Client: The target is a bacterial bifunctional deaminase-reductase C-terminal domain-containing protein from Micrococcales, possibly just one domain of it. What is the site like?

Consultant: It is a largely helical patch bordered by loops, mixing hydrophobic, polar and charged residues. All structures and binding effects here are computed predictions, not measurements.

Client: Here is the target: MAKIVVSSMVSLDGYTEGAGGDVSQMPMDLAFAEHNADRVRSAGRLLFGATSYLGMMQYWPERVDDPDAIPEDRYIASRYATDLMLTVISDHLTDDDVAVWAERTEIVGRADAHDHLRRLRESESDDILIFGSRTLWTDLLAHGLVDELHLLVGPKVVVGDERAFEGIPSMDFELLNVRTWRDSSVVVLTYRPGNAAAPSGRGLAYN

And the starting 64-residue minibinder: MIKKLTLFQLARYLFKKWKKGTITPEERQLLFQMMLSGFKADNEPRKETVEYDVDEDIADLLNQ

Computed backbone of the complex, before any changes:
């Protein structure tokens, strides 16, 4: 069975972006690159929202030819360019929009997304990986469709507009791992989410 | 021509310019920043718009 895995940057004060959507304050250092390369190494499929698909698929494949790319980014770029399967959740993108990578891209409407992901989880073995896309991964989290949450915590207070977990009901998480680097202030917290509909991660119902 | 675009429409417009090979370096940077911000276009239509000078031959492709 595949795992649905989220990898998301978060500020020390709990935001995925600064005010007005400013991401320039989020650290993207070697620790960030190394951890995300490891996530891609375990993945067979990327999951996107529409804007994330458009942005990432114009950015990453061309990095295979970037002479300044570090090895981790070059690896990620090569996987985007060649063999990762691509699922984009959108009611508005068309086949023409994704034509450059049509062989690997499926477009899934919002109404079908949760059932489609349940089927993929059952039928696939490699991870289904989500980079960023807060509104996507918080929706999935609330519906029990996130198996691992990797929070790459940066050492900055950014005071954004919307907290990383805004709109999520109270829920528990089990800590699976903590990763640190000697030469980075980034800490990665890996959590297993509890049952999304229950206030307890052990499946106890409160009424 | 100057049009009011949602952020999703702008991302899609810039992506079509990328596909055609007409995207400028400034426009590539803009699309990159939209990627990094984790934009919310898929959950609800955004009411916020920006004004942008679009190529007329691409403008009709912005309709869904």
């Amino acid at each position: 069975m595949a795992k649905i895995v989220v990898s998301s940057m978060v500020s020390l004060d709990g935001y995925t972006e600064g005010a007005g959507g400013d991401v320039s304050q989020m650290p993207m250092d070697l620790a960030f690159a190394e951890h995300n390369a490891d996530r891609v190494r375990s993945a067979g499929r990327l999951l996107f929202g529409a804007t994330s698909y458009l942005g990432m698929m114009q950015y990453w494949p061309e990095r295979v030819d970037d002479p300044d790319a570090i090895p981790e980014d070059r690896y990620i770029a090569s996987r985007y360019a060649t063999d990762l399967m691509l699922t984009v959740i959108s009611d508005h993108l068309t086949d023409d929009d994704v034509a450059v990578w049509a062989e690997r891209t499926e477009i899934v409407g919002r109404a079908d997304a949760h059932d489609h992901l349940r089927r993929l989880r059952e039928s696939e073995s490699d991870d289904i990986l989500i980079f960023g896309s807060r509104t996507l991964w918080t929706d999935l989290l609330a519906h029990g469709l996130v198996d691992e949450l990797h929070l790459l915590v940066g050492p900055k207070v950014v005071v954004g507009d919307e907290r990383a977990f805004e709109g999520i009901p109270s829920m528990d998480f089990e800590l699976l791992n903590v990763r640190t680097w000697r030469d980075s202030s980034v800490v990665v917290l890996t959590y297993r989410p509890g049952n999304a509909a229950a206030p307890s991660g052990r499946g106890l119902a409160y009424n | 021509m100057i049009k009011k675009l949602t952020l999703f429409q702008l991302a899609r417009y810039l992506f079509k310019k990328w596909k055609k090979g007409t995207i400028t370096p400034e426009e590539r940077q803009l699309l990159f920043q939209m990627m990094l911000s984790g934009f919310k276009a898929d959950n609800e239509p955004r009411k916020e718009t920006v004004e942008y000078d679009v190529d007329e031959d691409i403008a009709d492709l912005l309709n869904q």

What happens with Trp18 to Tyr, Arg28 to Gln and Lys40 to Tyr?

Consultant: Predicted binding is about the same as for the template, meaning the best design so far, which stays. Edits are always in the binder, and I mark target residues as such. Tyr18, in the first helix, keeps the hydrogen bond to target Glu62 but loses target Trp101. The other edits remove salt bridges to target Glu62 and Glu162, suggesting neither is essential here.

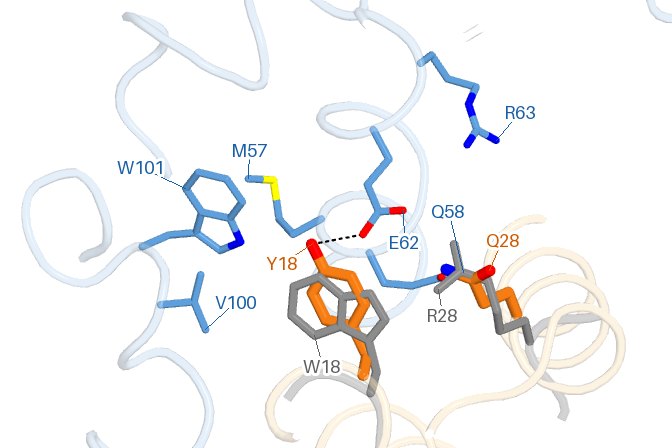
Trp18 to Tyr and Arg28 to Gln near target Gln58 and Glu62, with old side chains gray, new ones orange and target residues blue. The close-ups each come from a single predicted structure, whose polar contacts are dashed; the description keeps to bonds found in a majority of the models.

Client: And Met35 to Leu, Phe39 to Val and Asp42 to Glu?

Consultant: Predicted binding is weaker. In the template, Met35 in the second helix lies against target Gly55 and Met56, while loop residues Phe39 and Asp42 meet target Thr51 and Ala50. The variant cannot be placed reliably, so its contacts offer no explanation.

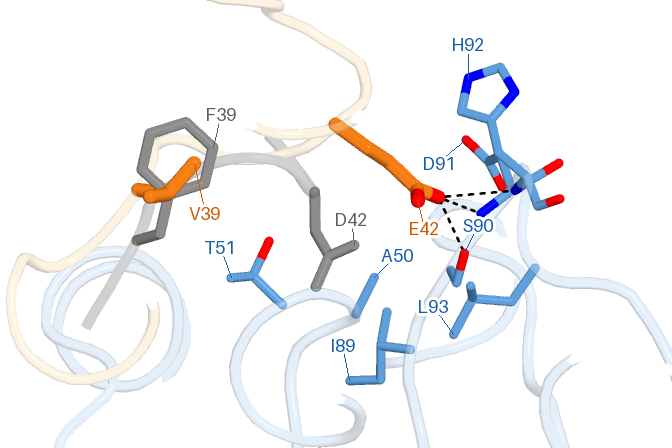
Asp42 to Glu and Phe39 to Val near target Ala50, Thr51 and His92.

Client: What about Ala11 to Met, Phe15 to Met and Leu31 to Phe?

Consultant: They weaken predicted binding. Ala11, Phe15 and Leu31 face the target helix from Thr51 to Gln58. Reshaping that surface may spoil the fit, but the new arrangement is too uncertain to tell.

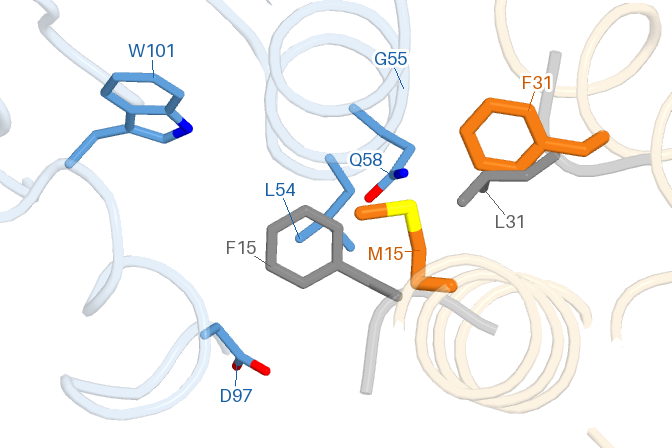
Leu31 to Phe and Phe15 to Met near target Leu54, Gly55 and Gln58.

Client: Phe8 to Ile with Trp18 to Ser?

Consultant: Again predicted binding is weaker, with no dependable placement. Phe8 normally rests on target Ala50, His92 and Leu93, and Trp18 on target Gln58 and Trp101. Smaller side chains probably cover less of these surfaces.

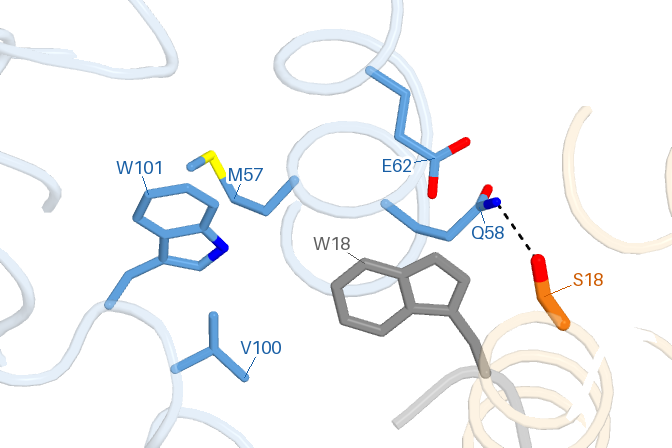
Trp18 to Ser near target Gln58, Glu62 and Trp101.

Client: How about Met35 to Gly, Leu36 to His and Lys40 to Gln?

Consultant: Predicted binding is much stronger, and this becomes the template. Gly35 trades side-chain packing for a backbone hydrogen bond to target Ser52, perhaps because it allows a closer approach. His36 keeps target Val23 and Met28 and adds Met56. Gln40 gives up a salt bridge but escapes the like charge of target Arg134 and hydrogen-bonds to target Ser52 and Thr135. The three contributions cannot be separated.

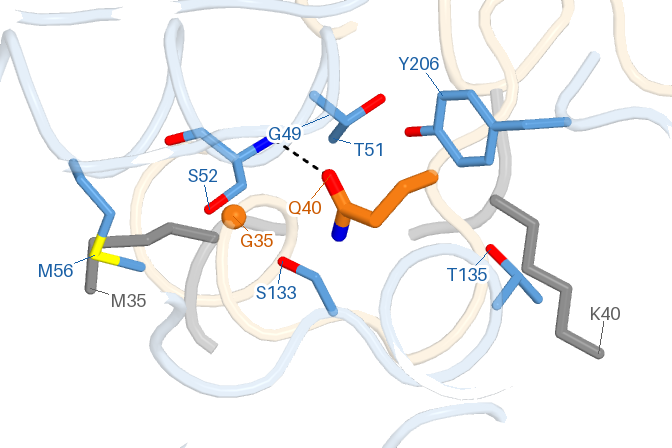
Lys40 to Gln and Met35 to Gly near target Ser52, Met56 and Thr135.

Client: Arg12 to Leu, Asn43 to Met and Glu44 to Pro?

Consultant: This variant has weaker predicted binding than the new template. Leu12 reaches target Leu54 and Met43 lies against target Arg110, while Pro44 has no lasting contact. The added packing may not repay the loss of Arg12's salt bridge to target Asp97.

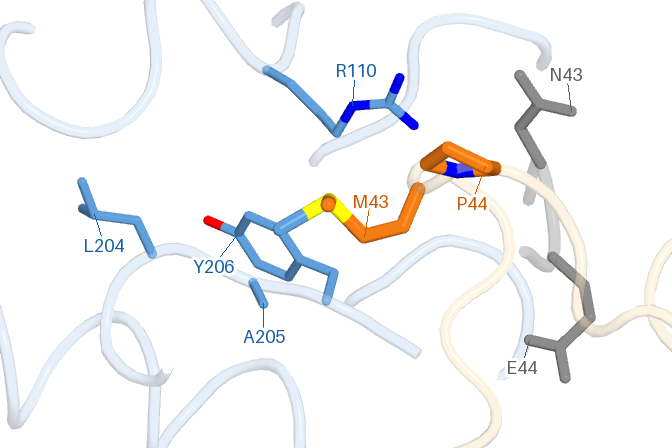
Asn43 to Met and Glu44 to Pro near target Arg110 and Tyr206, with the old binder overlaid on the new pose.

Client: What do Phe8 to Leu, Ser37 to Lys and Asp42 to Leu do?

Consultant: They make predicted binding weaker, and the binder shifts. Leu8 retains only target His92, and Lys37 bonds to the backbone of target Gly20. Leu42 finds new packing, but its hydrocarbon side chain cannot replace Asp42's hydrogen bonds to target Ser90, Asp91 and His92.

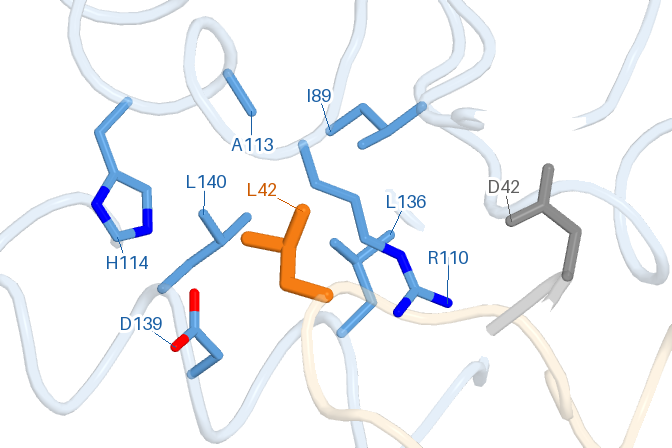
Asp42 to Leu near target Ile89, Leu136 and Asp139, with the old binder overlaid on the new pose.

Client: Arg28 to Asn, Phe32 to Trp and Gly35 to Thr?

Consultant: Predicted binding is far weaker. Asn28 loses the salt bridge to target Glu62, and Trp32 exchanges target Met56 for Trp60. Thr35 touches target Gly55 and Met56 but lacks the bond to target Ser52, consistent with a side chain there holding the helices apart.

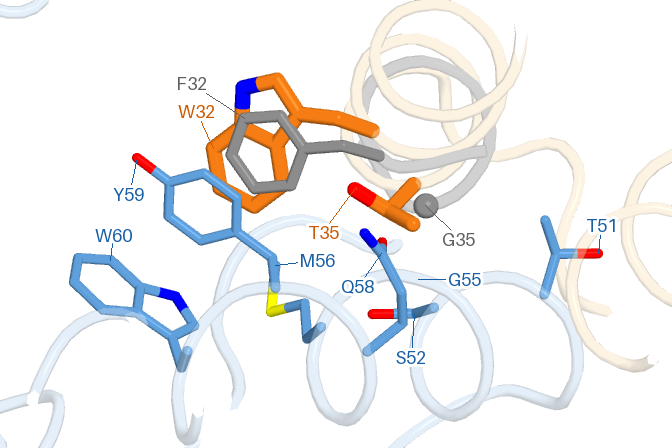
Phe32 to Trp and Gly35 to Thr near target Ser52, Met56 and Tyr59.

Client: And Ala11 to Val, Trp18 to Lys and Asp42 to Leu?

Consultant: These also give far weaker predicted binding. They remove Trp18's broad ring and Asp42's hydrogen-bonding carboxylate. Either loss could matter, though there is no trustworthy model of the new contacts.

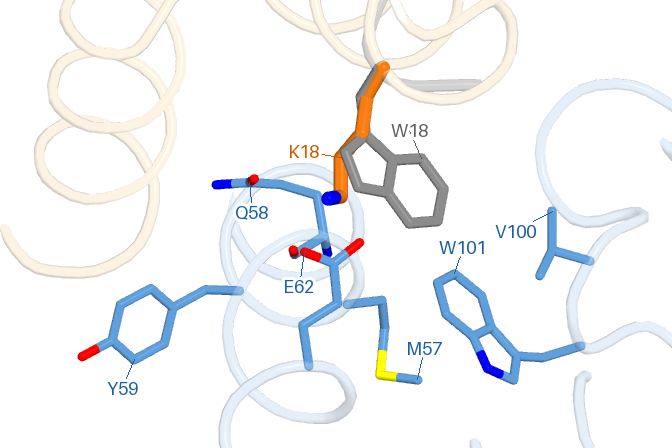
Trp18 to Lys near target Glu62, Val100 and Trp101, with the variant overlaid on the earlier pose.

Client: Phe8 to His, Trp18 to Gln and His36 to Leu?

Consultant: Predicted binding weakens sharply. His8 swaps the phenyl ring's packing for a hydrogen bond to target Thr51, and Gln18 only grazes target Gln58 and Glu62. Leu36 keeps the same partners as His36, so the first-helix edits are the likelier cause.

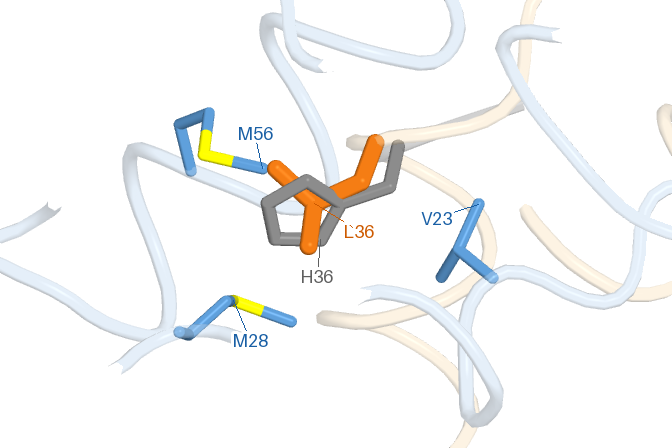
His36 to Leu near target Val23, Met28 and Met56.

Client: What of Lys19 to Leu, Arg28 to Lys and Phe39 to Ser?

Consultant: Predicted binding is essentially unchanged, so the template stays. Leu19 loses the salt bridge and hydrogen bond to target Asp96, while Lys28 preserves the pairing with target Glu62. Ser39 and Ser37 gain hydrogen bonds to target Glu17, possibly offsetting the loss.

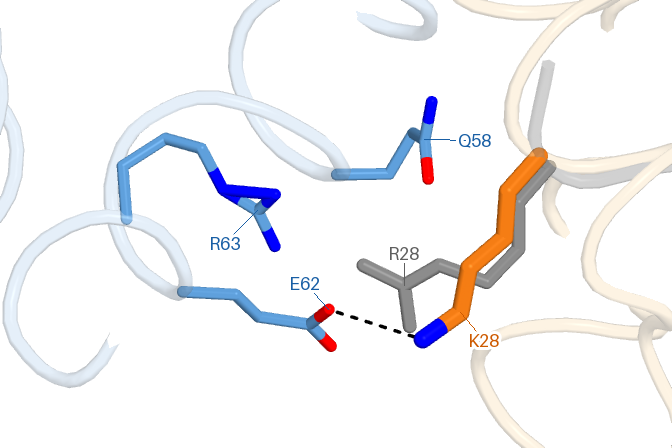
Arg28 to Lys near target Gln58, Glu62 and Arg63.

Client: Phe8 to Tyr, Leu31 to His and Ala41 to Ser?

Consultant: The result is weaker predicted binding. Tyr8 leaves the target patch of Ala50, His92 and Leu93, which may not accommodate a hydroxyl. His31 keeps leucine's partners but puts a polar ring against target Leu54. Position 41 makes only slight contact either way.

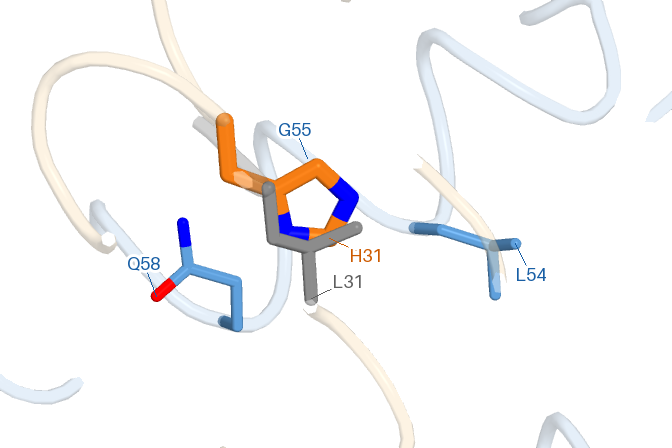
Leu31 to His near target Leu54, Gly55 and Gln58.

Client: Trp18 to Tyr, Ser37 to Thr and Phe39 to Ser?

Consultant: Predicted binding comes out weaker. Tyr18 still bonds to target Glu62 but misses target Val100 and Trp101, and His36 loses target Met56. Thr37 gains packing and Ser39 a backbone hydrogen bond. Since Tyr18 also appears in a neutral variant, any cost seems to depend on context.

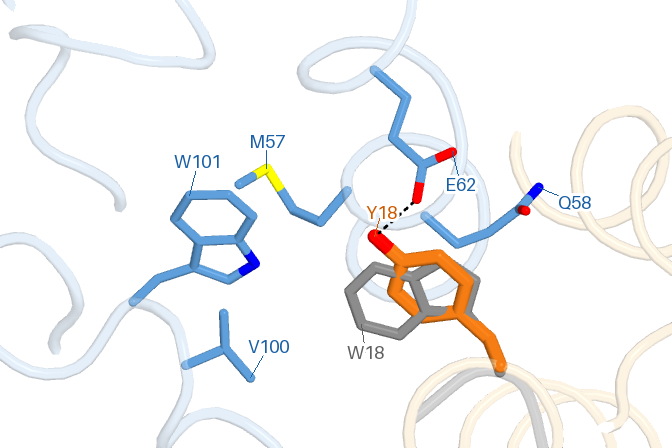
Trp18 to Tyr near target Glu62, Val100 and Trp101.

Client: How does Arg28 to Lys with Pro45 to Asp fare?

Consultant: Predicted binding is stronger, and both edits enter the template. Lys28 keeps the salt bridge to target Glu62 without crowding positive target Arg63. Asp45 pairs with target Arg110, where proline made little contact with anything. The loop also rearranges, with Asp42 leaving target Ser90. Either edit may contribute.

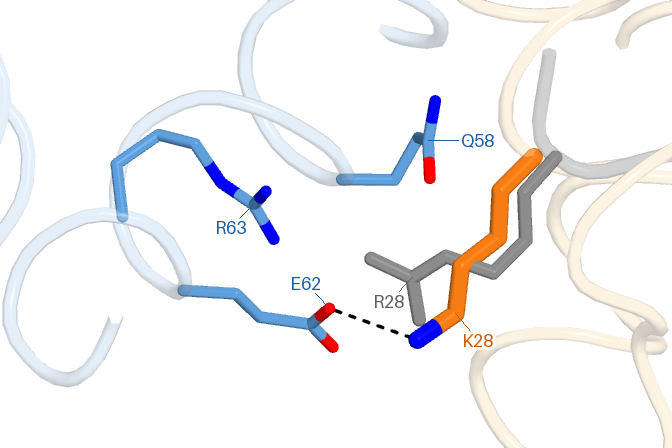
Arg28 to Lys beside target Gln58, Glu62 and Arg63.

Client: Leu31 to Asn, Gly38 to Arg and Ala41 to His?

Consultant: Here predicted binding is much weaker. Asn31 hydrogen-bonds to target Gln58 but gives up leucine's packing along that helix. His41 loses alanine's hold on target Thr51, and Arg38 merely brushes target Glu17. Lost hydrophobic contact and a bulkier loop are both plausible causes.

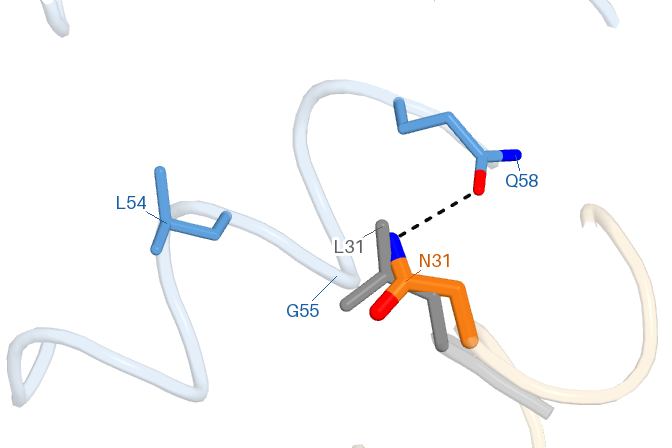
Leu31 to Asn near target Leu54, Gly55 and Gln58.

Client: Lys19 to Gln, Phe39 to Ser and Gln40 to Lys?

Consultant: Together they strengthen predicted binding and join the template. Gln19 forgoes a salt bridge but bonds to the backbones of target Asp96 and Asp97. Ser39 sheds the ring's packing yet keeps its backbone bond to target Thr135. Gln40 has little contact in the rearranged loop, whereas Lys40 pairs with target Asp161, so the best residue there may depend on loop position.

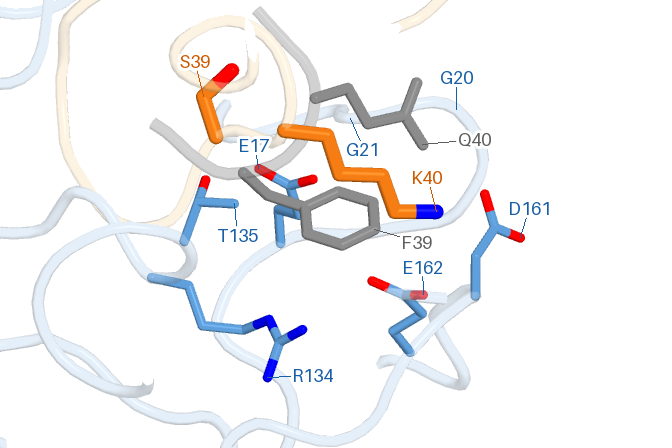
Phe39 to Ser and Gln40 to Lys near target Thr135, Asp161 and Glu162.

Client: And Phe32 to Tyr, Asp42 to Thr and Asp45 to Asn?

Consultant: Predicted binding is weaker. Tyr32 keeps target Met56 and Tyr59. In this template Asp42 hydrogen-bonds to target Ala50, Thr51, Ser52 and Ser133, whereas Thr42 bonds only to target Thr51. Asn45 trades the salt bridge to target Arg110 for a hydrogen bond to target His92. Losing the carboxylates is the likely cost.

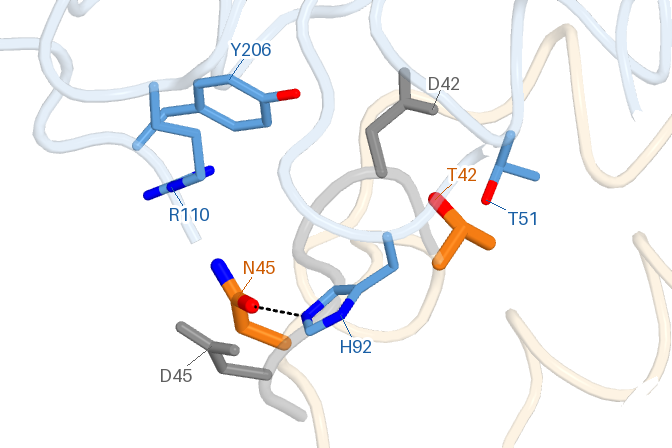
Asp42 to Thr and Asp45 to Asn near target Thr51, His92 and Arg110, with the old binder overlaid on the new pose.

Client: Which design is best overall?

Consultant: The current template, whose predicted binding is much stronger than the start's. It carries Lys19 to Gln, Arg28 to Lys, Met35 to Gly, Leu36 to His, Phe39 to Ser and Pro45 to Asp, with position 40 back at lysine.

Its sequence is: MIKKLTLFQLARYLFKKWQKGTITPEEKQLLFQMGHSGSKADNEDRKETVEYDVDEDIADLLNQ

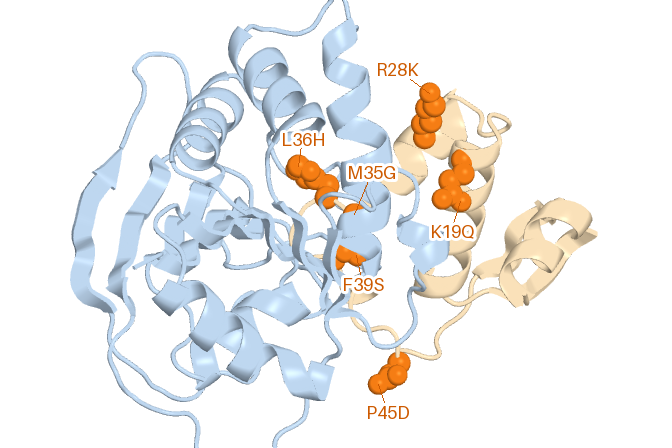
The final complex, with the target pale blue, the binder pale orange and side chains that differ from the start as orange spheres.

Client: So what does this target want from a binder?

Consultant: The predictions favor two closely packed helices and a polar loop, though grouped edits make each position's role an inference. On the first helix, they favor aromatic rings: Phe8 against target His92 and Leu93, Phe15 against target Leu54, and Trp18 against target Val100 and Trp101. On the second, hydrophobic Leu31 and Phe32 cover the target helix, with tiny Gly35 beside target Ser52 and neighboring His36 on target Met56.

Around that core, they favor complementary charges: Arg12, Lys16, Lys28 and Lys40 facing target Asp97, Asp96, Glu62 and Asp161, respectively, and Asp45 facing target Arg110. Asp42 supplies a short carboxylate for bonding to the target backbone, and polar Gln19 and Ser39 suit the edges. The predictions argue against removing the aromatic rings, making position 31 polar, adding a side chain at 35, crowding 38 and 41, or replacing Asp42.